Mutating a minibinder against an Enterococcus response regulator

The starting design is a 75-residue minibinder that rests a proline-rich loop and two of its helices against a LuxR family DNA-binding response regulator from Enterococcus.

Target sequence: MNILIADDHAMVRNALAFFINAQPDMRVVGDAADGHEVFMKLERLPVDVVLMDISMPPGENGLLTTKRVKESYSKVKVIMLTMHDEESYVRESLSAHAEGFILKNANDEILLEGIRKVYGGSRYYAGYTENELSEIELSDGDPLYASLSKREKEILPLIALGYNNKDISERLFISVKTVEVHKANIRKKLNIDGYAGLLRYSLKHHLVDF

Starting design: SSLDRVLRRPPEPPGLGEVLLREMSRLRAEARAGRATPEVRELARAYRRLADFYLVRPPDAEVRRRVAEMAREIL

The two are predicted to dock like this:
């Protein structure tokens, strides 16, 4: 199986690559330091599984990158690899449709088991049963976020990061006028009028990290 | 390079210092009222990181220091 490692720390990427490449059934085919590079690599490389760090500052949070990957590359499996053990991150990983969630301090056997299970078509959230995951999924969901279109979900974190309309238009290959329409729709759907509110919303829902 | 900055390091949002001071003051008021919920603490950490990332020059360093002081009280 072909693995992409997305983490902003070179030593972490190198250590994971060394360990994974020792396995006869696995190969690291590339790495990425942020969510933009993940998409660039997915266009060029035959990736089966992405090991996705949640926090790759500055920029788009790995949870949002995962949502976008699952929408555009539905066959690619995503495992969240994180230092954060809080249920809010598990909840957001489930909302992003990540197939796996593993703590970075987990032992090597847990990581290998998780990769193999996810590649085989199962979910692997270390420390959680399927019943527990189903309960989390049933008890939570932000209907305002769910009401956003695919483009609106792409634009919201860029607004929170401070990109202007021209930068967003160039990054997403759409017109500045189209960006303005999407921004107005985001504000209406979320019922948020100012930058501070959009920043708070984006941080609360793990759409961006610093 | 300029492309690397656009793709990896976003520009500082206009008026960030004022926004962070206002938001941290709100969170501090919540904490002082006994409502330092996990959400309040999570936001305080995020605002602290934002200040540490962007507010490094002398005119902004005082704002960063004030944000850090408020974050320490909340956390």
């Amino acid at each position: 199986m072909n693995i992409l490692i997305a983490d902003d720390h070179a030593m972490v990427r190198n250590a994971l690559a060394f360990f994974i490449n020792a396995q006869p059934d696995m190969r690291v085919v590339g790495d990425a330091a942020d969510g933009h590079e993940v998409f660039m690599k997915l266009e060029r490389l035959p990736v089966d599984v992405v090991l996705m760090d949640i926090s790759m500052p500055p920029g788009e949070n790995g949870l949002l990158t995962t949502k976008r990957v699952k929408e555009s590359y539905s066959k690619v499996k995503v495992i969240m690899l994180t230092m954060h053990d809080e249920e809010s991150y598990v909840r957001e990983s489930l909302s992003a449709h990540a197939e796996g969630f593993i703590l970075k301090n987990a032992n090597d056997e847990i990581l290998l088991e998780g990769i193999r299970k996810v590649y085989g078509g199962s979910r692997y959230y270390a420390g959680y049963t399927e019943n527990e995951l189903s309960e989390i999924e049933l008890s939570d969901g932000d209907p305002l976020y769910a009401s956003l279109s695919k483009r609106e979900k792409e634009i919201l974190p860029l607004i929170a990061l401070g990109y202007n309309n021209k930068d967003i238009s160039e990054r997403l290959f759409i017109s500045v006028k189209t960006v303005e329409v999407h921004k107005a729709n985001i504000r209406k759907k979320l019922n948020i009028d100012g930058y501070a509110g959009l920043l708070r919303y984006s941080l609360k829902h793990h759409l961006v990290d610093f | 390079s300029s492309l690397d900055r656009v793709l990896r390091r976003p520009p500082e949002p206009p008026g960030l210092g004022e926004v962070l001071l206002r938001e941290m003051s709100r969170l501090r008021a919540e904490a002082r009222a006994g409502r330092a919920t996990p959400e309040v603490r999570e936001l305080a950490r995020a605002y602290r990181r934002l200040a540490d990332f962007y507010l490094v020059r002398p005119p902004d360093a005082e704002v960063r220091r004030r944000v850090a002081e408020m974050a320490r009280e909340i956390l």

The binder's loop prolines lie along a patch that includes target Y163 and Y195. On its first helix, V19 touches target A196, and E23 forms a salt bridge, a pairing of opposite charges, with target R200. Its second helix sets mostly hydrophobic side chains against target P58, L199, L203 and F210, with salt bridges to target K204 and D209.

All structures here are model-generated, and their binding effects are predicted rather than measured. Each trial mutates the best binder so far, called the parent.

Trial 1 combines V19I and Y54W. In the parent, V19 sits against target A196, and Y54, on the second helix, against target F210. The pair is predicted to strengthen binding and is carried forward. The binder shifts, with I19 still on target A196, W54 just grazing target L161 and F210, and binder F53 now reaching F210 too. The larger side chains may favor a better seating, though neither can be credited alone.

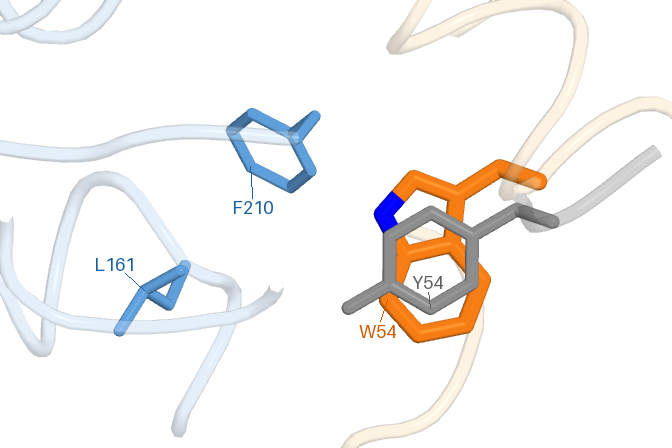
Y54W beside target L161 and F210, with the old side chain in gray, the new one in orange and target residues in blue. Dashes in these pictures mark polar contacts in a single prediction; only those that persist from model to model count as bonds in the text.

Trial 2 makes E39M and L43W on the second helix, where E39 has a salt bridge with target K204 and L43 leans on target R200. The variant scores far below the parent and is dropped. It has no reliable modelled placement, so its contacts cannot be read. Tryptophan may be too bulky here, and methionine cannot pair with a charge, but the two effects are not separated.

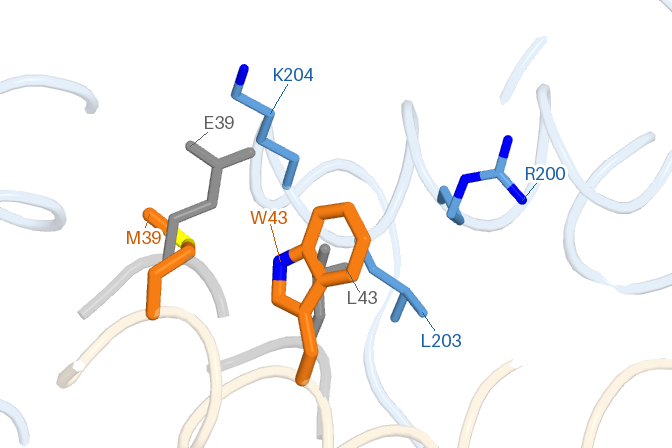
L43W and E39M with target R200, L203 and K204.

Trial 3 is R26Y, replacing a first-helix arginine that lies near another positive charge, target R200. Predicted binding is about the same, and the parent stays. Y26 finds no lasting contact, while a few contacts rearrange elsewhere. Removing a like charge might be expected to help, so the repulsion probably costs little here.

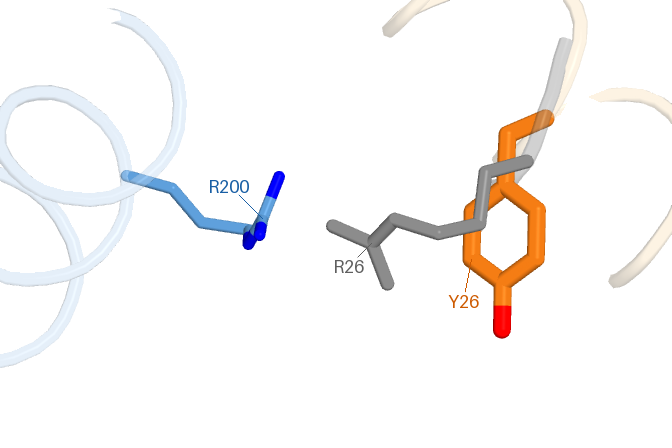
R26Y and target R200.

Trial 4, L50A, shortens a second-helix leucine that touches target L199 and F210. This design is predicted to bind better and becomes the parent. A50 keeps only the contact with F210, but in the binder's loop R8 gains a backbone hydrogen bond to target Y163 and P10 returns to target L161. A small side chain plausibly lets the rest of the binder settle more comfortably, so giving up a local contact can benefit the whole interface.

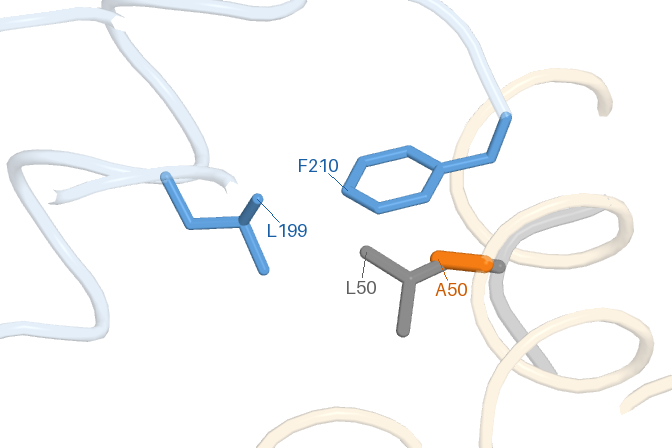
L50A with target L199 and F210.

Trial 5 tests E42A, at a second-helix glutamate that only brushes target S88 and H206. It scores about level with the parent and is not kept. A42 has no consistent partner, and binder L7 and R8 lose contacts around target Y163. The glutamate seems dispensable, though the contacts do not explain why those loop losses go unpunished.

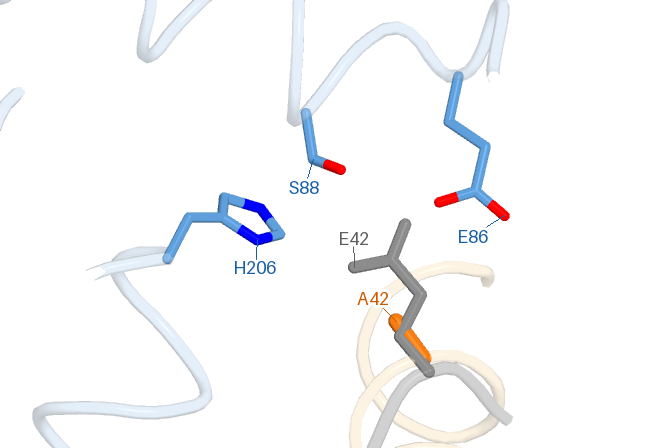
E42A with target E86, S88 and H206.

Trial 6 brings together L7W, L20I, R26Y and W54I. The loop's L7 lies on target Y163 and R171, the first helix's L20 grazes target L199, R26 is near target R200, and W54 now rests on target L161 and F210. The set is predicted to weaken binding sharply and is discarded. W7, I20 and Y26 hold no stable contacts, and I54 keeps only target F210. Since R26Y was neutral alone, suspicion falls on the others, particularly the lost packing at binder positions 7 and 54.

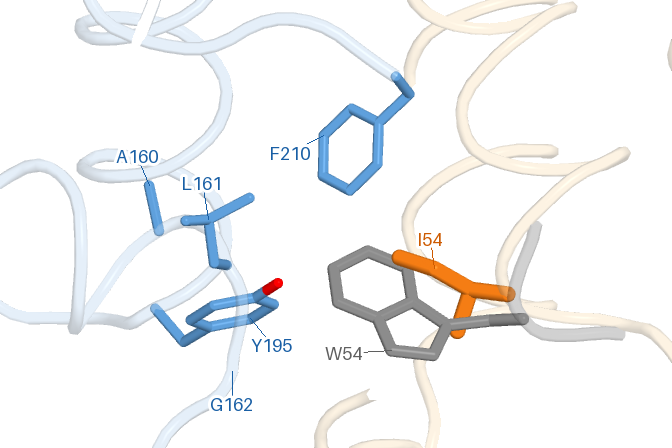
W54I among target residues including L161, Y195 and F210.

Trial 7 is P59A, at a third-helix proline with no regular target contact. Predicted binding is essentially unchanged, so the parent stands. The alanine makes no contact either, suggesting that the interface does not depend on proline's rigidity here.

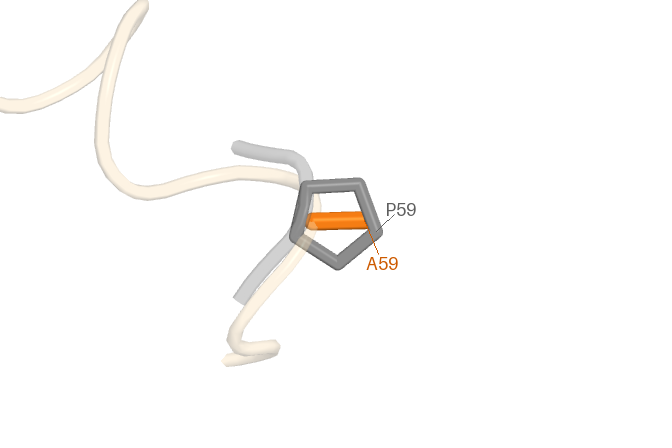
P59A, with no target residue close enough to draw.

Trial 8 makes L16V, S25A and R26Q on the first helix and E39Q on the second. L16 lightly touches target Y195 and L199, S25 has no partner, R26 sits near target R200, and E39 pairs with target K204. The variant scores above the parent, and all four mutations are carried forward. V16, A25 and Q26 make no persistent contact, Q39 lies against target K204 without a salt bridge, and binder W54 gains target L199. Better tryptophan packing, less repulsion and alanine's preference for helices could all contribute. Removing the charge at binder position 26 is unlikely to be the whole story, since R26Y did that too.

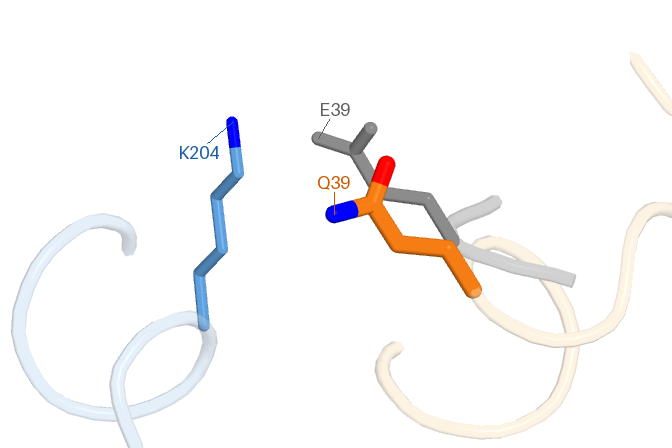
E39Q beside target K204.

Trial 9 pairs I19V with W54I. The parent's I19 spans target Y195 and A196, while W54 contacts target L161, L199 and F210. The result is predicted to bind much worse and is set aside. V19 retains only target A196 and I54 only target F210. Binder V16 picks up target Y195, but the loop loses contacts with target Y163, D167 and F173. As in trial 6, isoleucine seems unable to cover the hydrophobic patch that tryptophan's broad rings reach, though neither trial isolates that change.

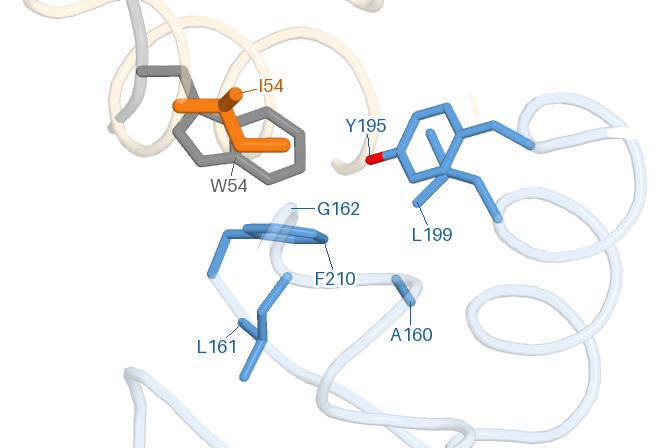
W54I with target residues including L161, L199 and F210.

Trial 10 changes the loop with L3K and R8I. L3 has no settled contact, whereas R8 makes a backbone hydrogen bond to target Y163 and a salt bridge with target D167. The variant scores about the same, and the parent is retained. K3 finds no partner, while I8 keeps the hydrogen bond and trades the salt bridge for packing against target Y163. A backbone bond can survive a change of side chain, and the new packing may offset the lost charge pair.

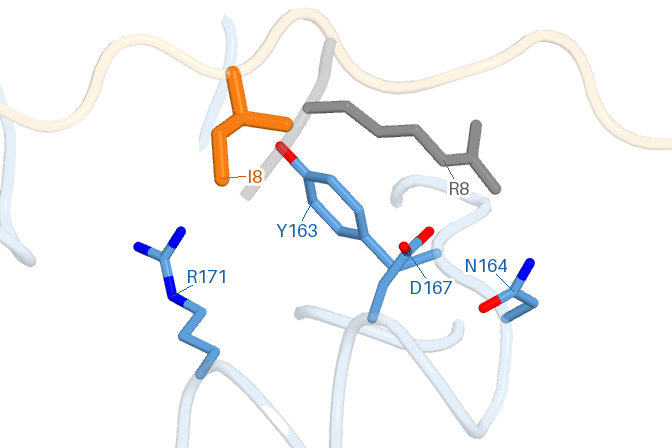
R8I with target Y163, N164, D167 and R171.

Trial 11 introduces S2N near the binder's N terminus and P38L on its second helix. Neither original residue steadily engages the target. There is no real change in predicted binding, and neither mutation is kept. N2 remains unengaged and L38 only skims target E86 and S88, polar residues that probably offer a leucine little.

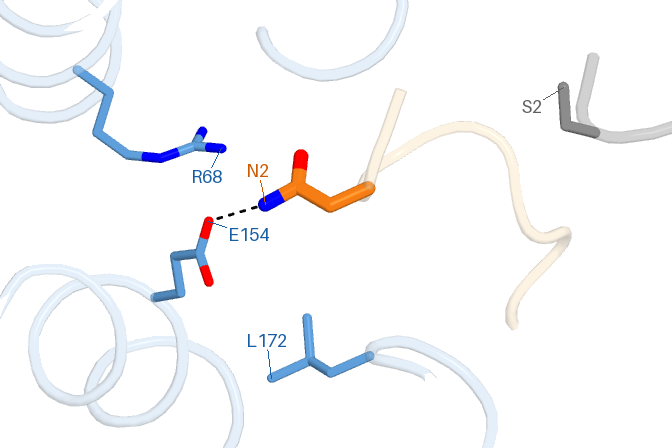
S2N with target R68, E154 and L172, showing the old binder laid onto the new pose.

Trial 12 is F53L alone, at a second-helix phenylalanine that touches target P58 and F210. It is predicted to weaken binding greatly, so F53 stays. The variant cannot be placed on the target with confidence. Leucine is also hydrophobic, which suggests that the size and flat face of the ring matter. Aromatic rings generally fit well against both proline and other aromatic rings.

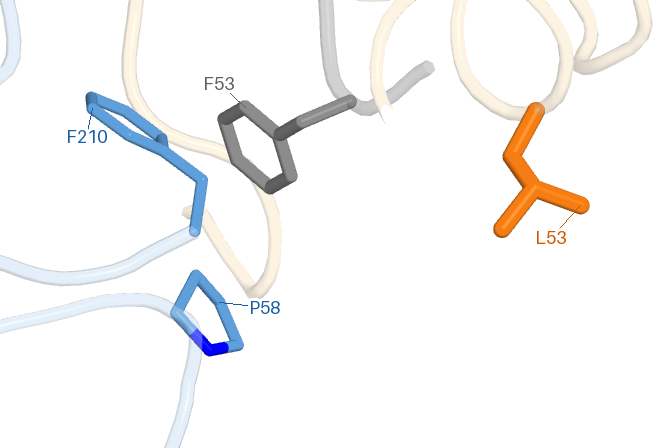
F53L with target P58 and F210, showing the variant laid onto the parent's pose.

Trial 13 makes Q39E, Y47F, A50M and W54Y along the second helix. Q39 touches target K204, Y47 target L199 and L203, A50 target F210, and W54 target L161, L199 and F210. The combination scores far below the parent and is dropped. Yet E39 restores its salt bridge, F47 keeps the same partners, and M50 adds target L199. Y54 keeps target F210 and hydrogen bonds to the backbone of target L161, but gives up the rest of tryptophan's packing, while binder R5 loses target F173. Renewed bulk at binder position 50 and a smaller ring at 54 are plausible causes, consistent with earlier trials.

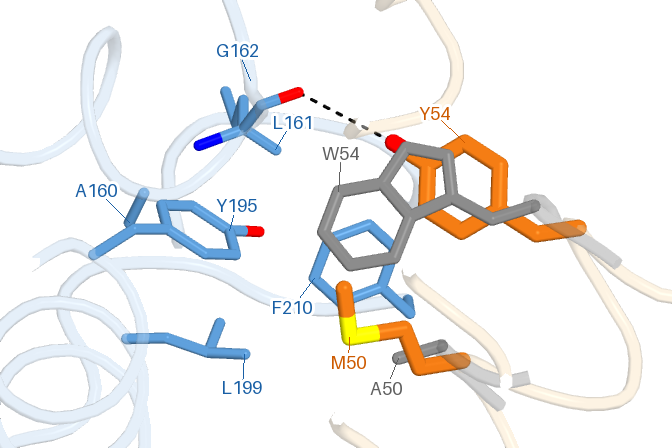
W54Y and A50M with target residues including L161, L199 and F210.

Trial 14, D60E, lengthens an acidic third-helix residue that has no steady partner on the target. The design is predicted to bind about as well as the parent, which stays. E60 is likewise unengaged. Binder W54 loses its contact with target L199, hinting that this particular contact is not decisive.

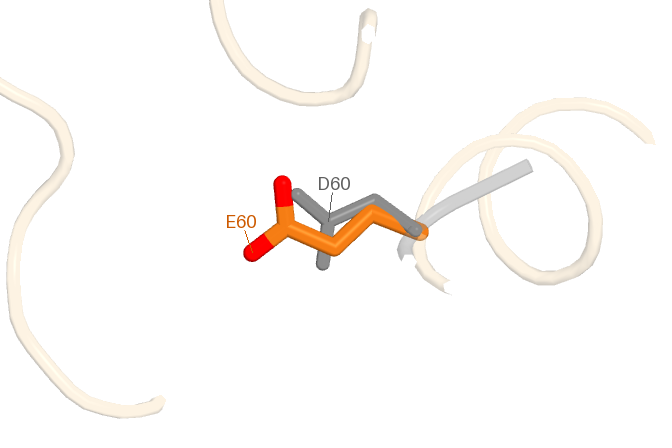
D60E, with no target residue near enough to show.

Trial 15 tries V56T in the loop after the second helix, where the valine makes no lasting target contact. It scores on a par with the parent and is not adopted. Threonine makes none either, so its hydroxyl probably has nothing on the target to work with.

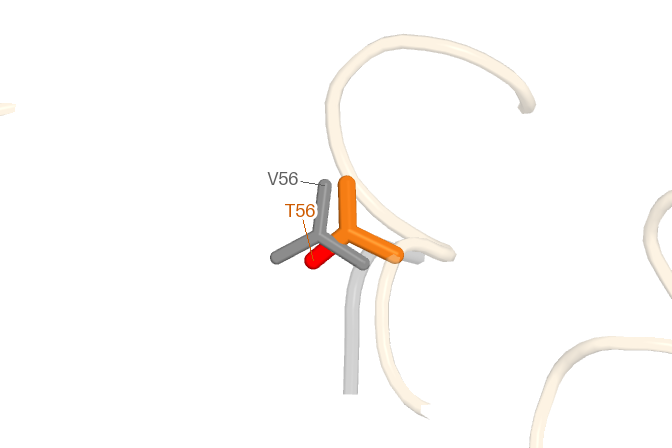
V56T, with no target residue within drawing range.

Trial 16 combines P10M, P11Y, L43G and A50V. P10 lies on target L161 and Y163, P11 on target G162 and Y163, L43 on target L203 and K204, and A50 on target F210. Binding is predicted to be far worse, and the parent is kept. M10 and G43 lose their hold, Y11 only brushes the target, and V50 still meets target F210. The binder shifts, gaining a hydrogen bond from E42 to target H206 but losing contacts made by its R5, R8 and I19. The prolines may have held the loop in shape, and glycine both removes packing and tends to loosen a helix, so several causes are possible.

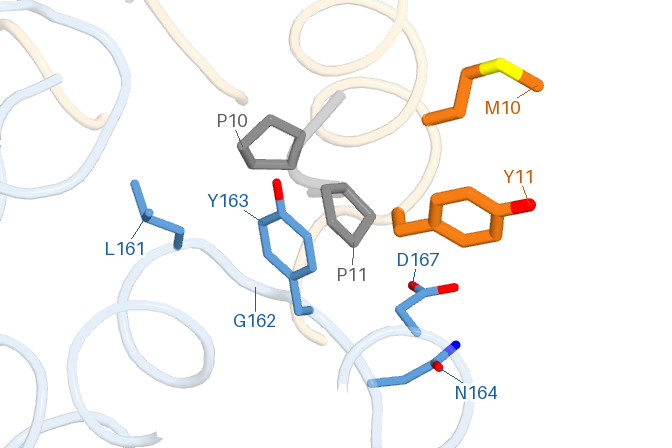
P11Y and P10M with target L161, G162, Y163, N164 and D167.

Trial 17 makes L43I and R49V on the second helix. L43 rests on target L203 and K204, while R49 forms a salt bridge with target D209, lies against target F210 and hydrogen bonds to that residue's backbone. The variant scores far below the parent and is discarded. No dependable pose emerges. Valine cannot reproduce arginine's polar interactions at the target's C-terminal end, which is a likely cause, although isoleucine's different branching could also fit poorly.

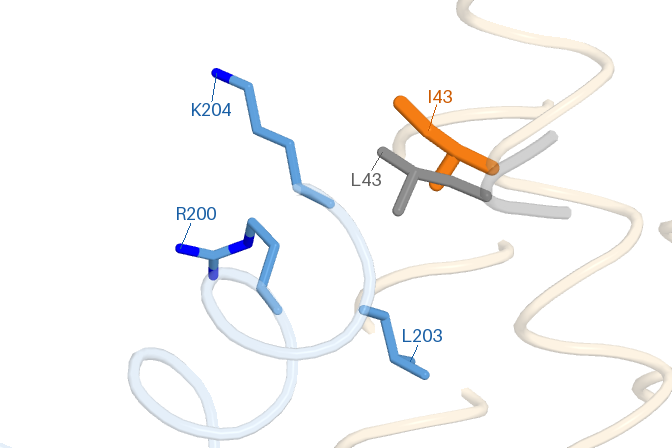
L43I with target R200, L203 and K204, showing the variant laid onto the parent's pose.

The best design overall is the one from trial 8, carrying L16V, V19I, S25A, R26Q, E39Q, L50A and Y54W. It is predicted to bind far better than the starting design, and its interface is modelled with confidence.

Final design: SSLDRVLRRPPEPPGVGEILLREMAQLRAEARAGRATPQVRELARAYRRAADFWLVRPPDAEVRRRVAEMAREIL

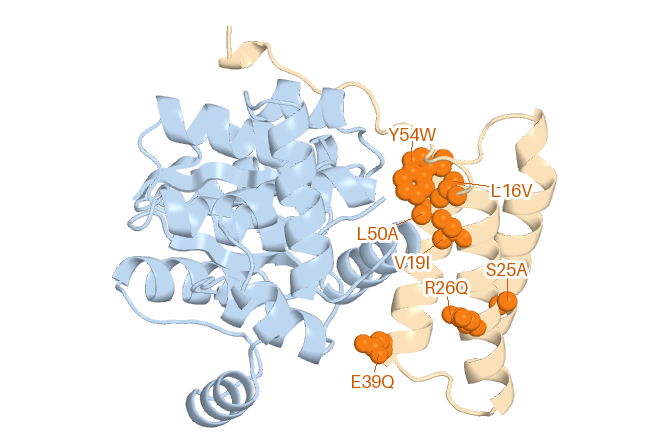
The final complex, with the target in pale blue, the binder in pale orange and side chains that differ from the start as orange spheres.

Against this target, the predictions favor a helix that presents large aromatic rings beside a small residue: binder F53 on target P58 and F210, W54 across target L161, L199 and F210, and alanine at position 50. Single mutations support the choices at 50 and 53, while the case for W54 rests on combined changes. The same caution applies to binder I19 on target Y195 and A196, L43 on target L203 and K204, R49 at target D209 and F210, and the loop's L7, P10 and P11 around target Y163. Binder A46 and Y47 also cover target L203, and binder E23 and R45 pair with target R200 and E86, but none was tested alone.

The predictions tolerate the changes tried at binder positions 2, 3, 8, 38, 42, 56, 59 and 60, and require no charge at 26 or 39. They argue against shrinking the rings at 53 and 54 or adding bulk at 50, and every combination that replaces L43, R49 or the prolines at 10 and 11 fares much worse. They favor preserving this close hydrophobic fit over trading it for an extra salt bridge or hydrogen bond.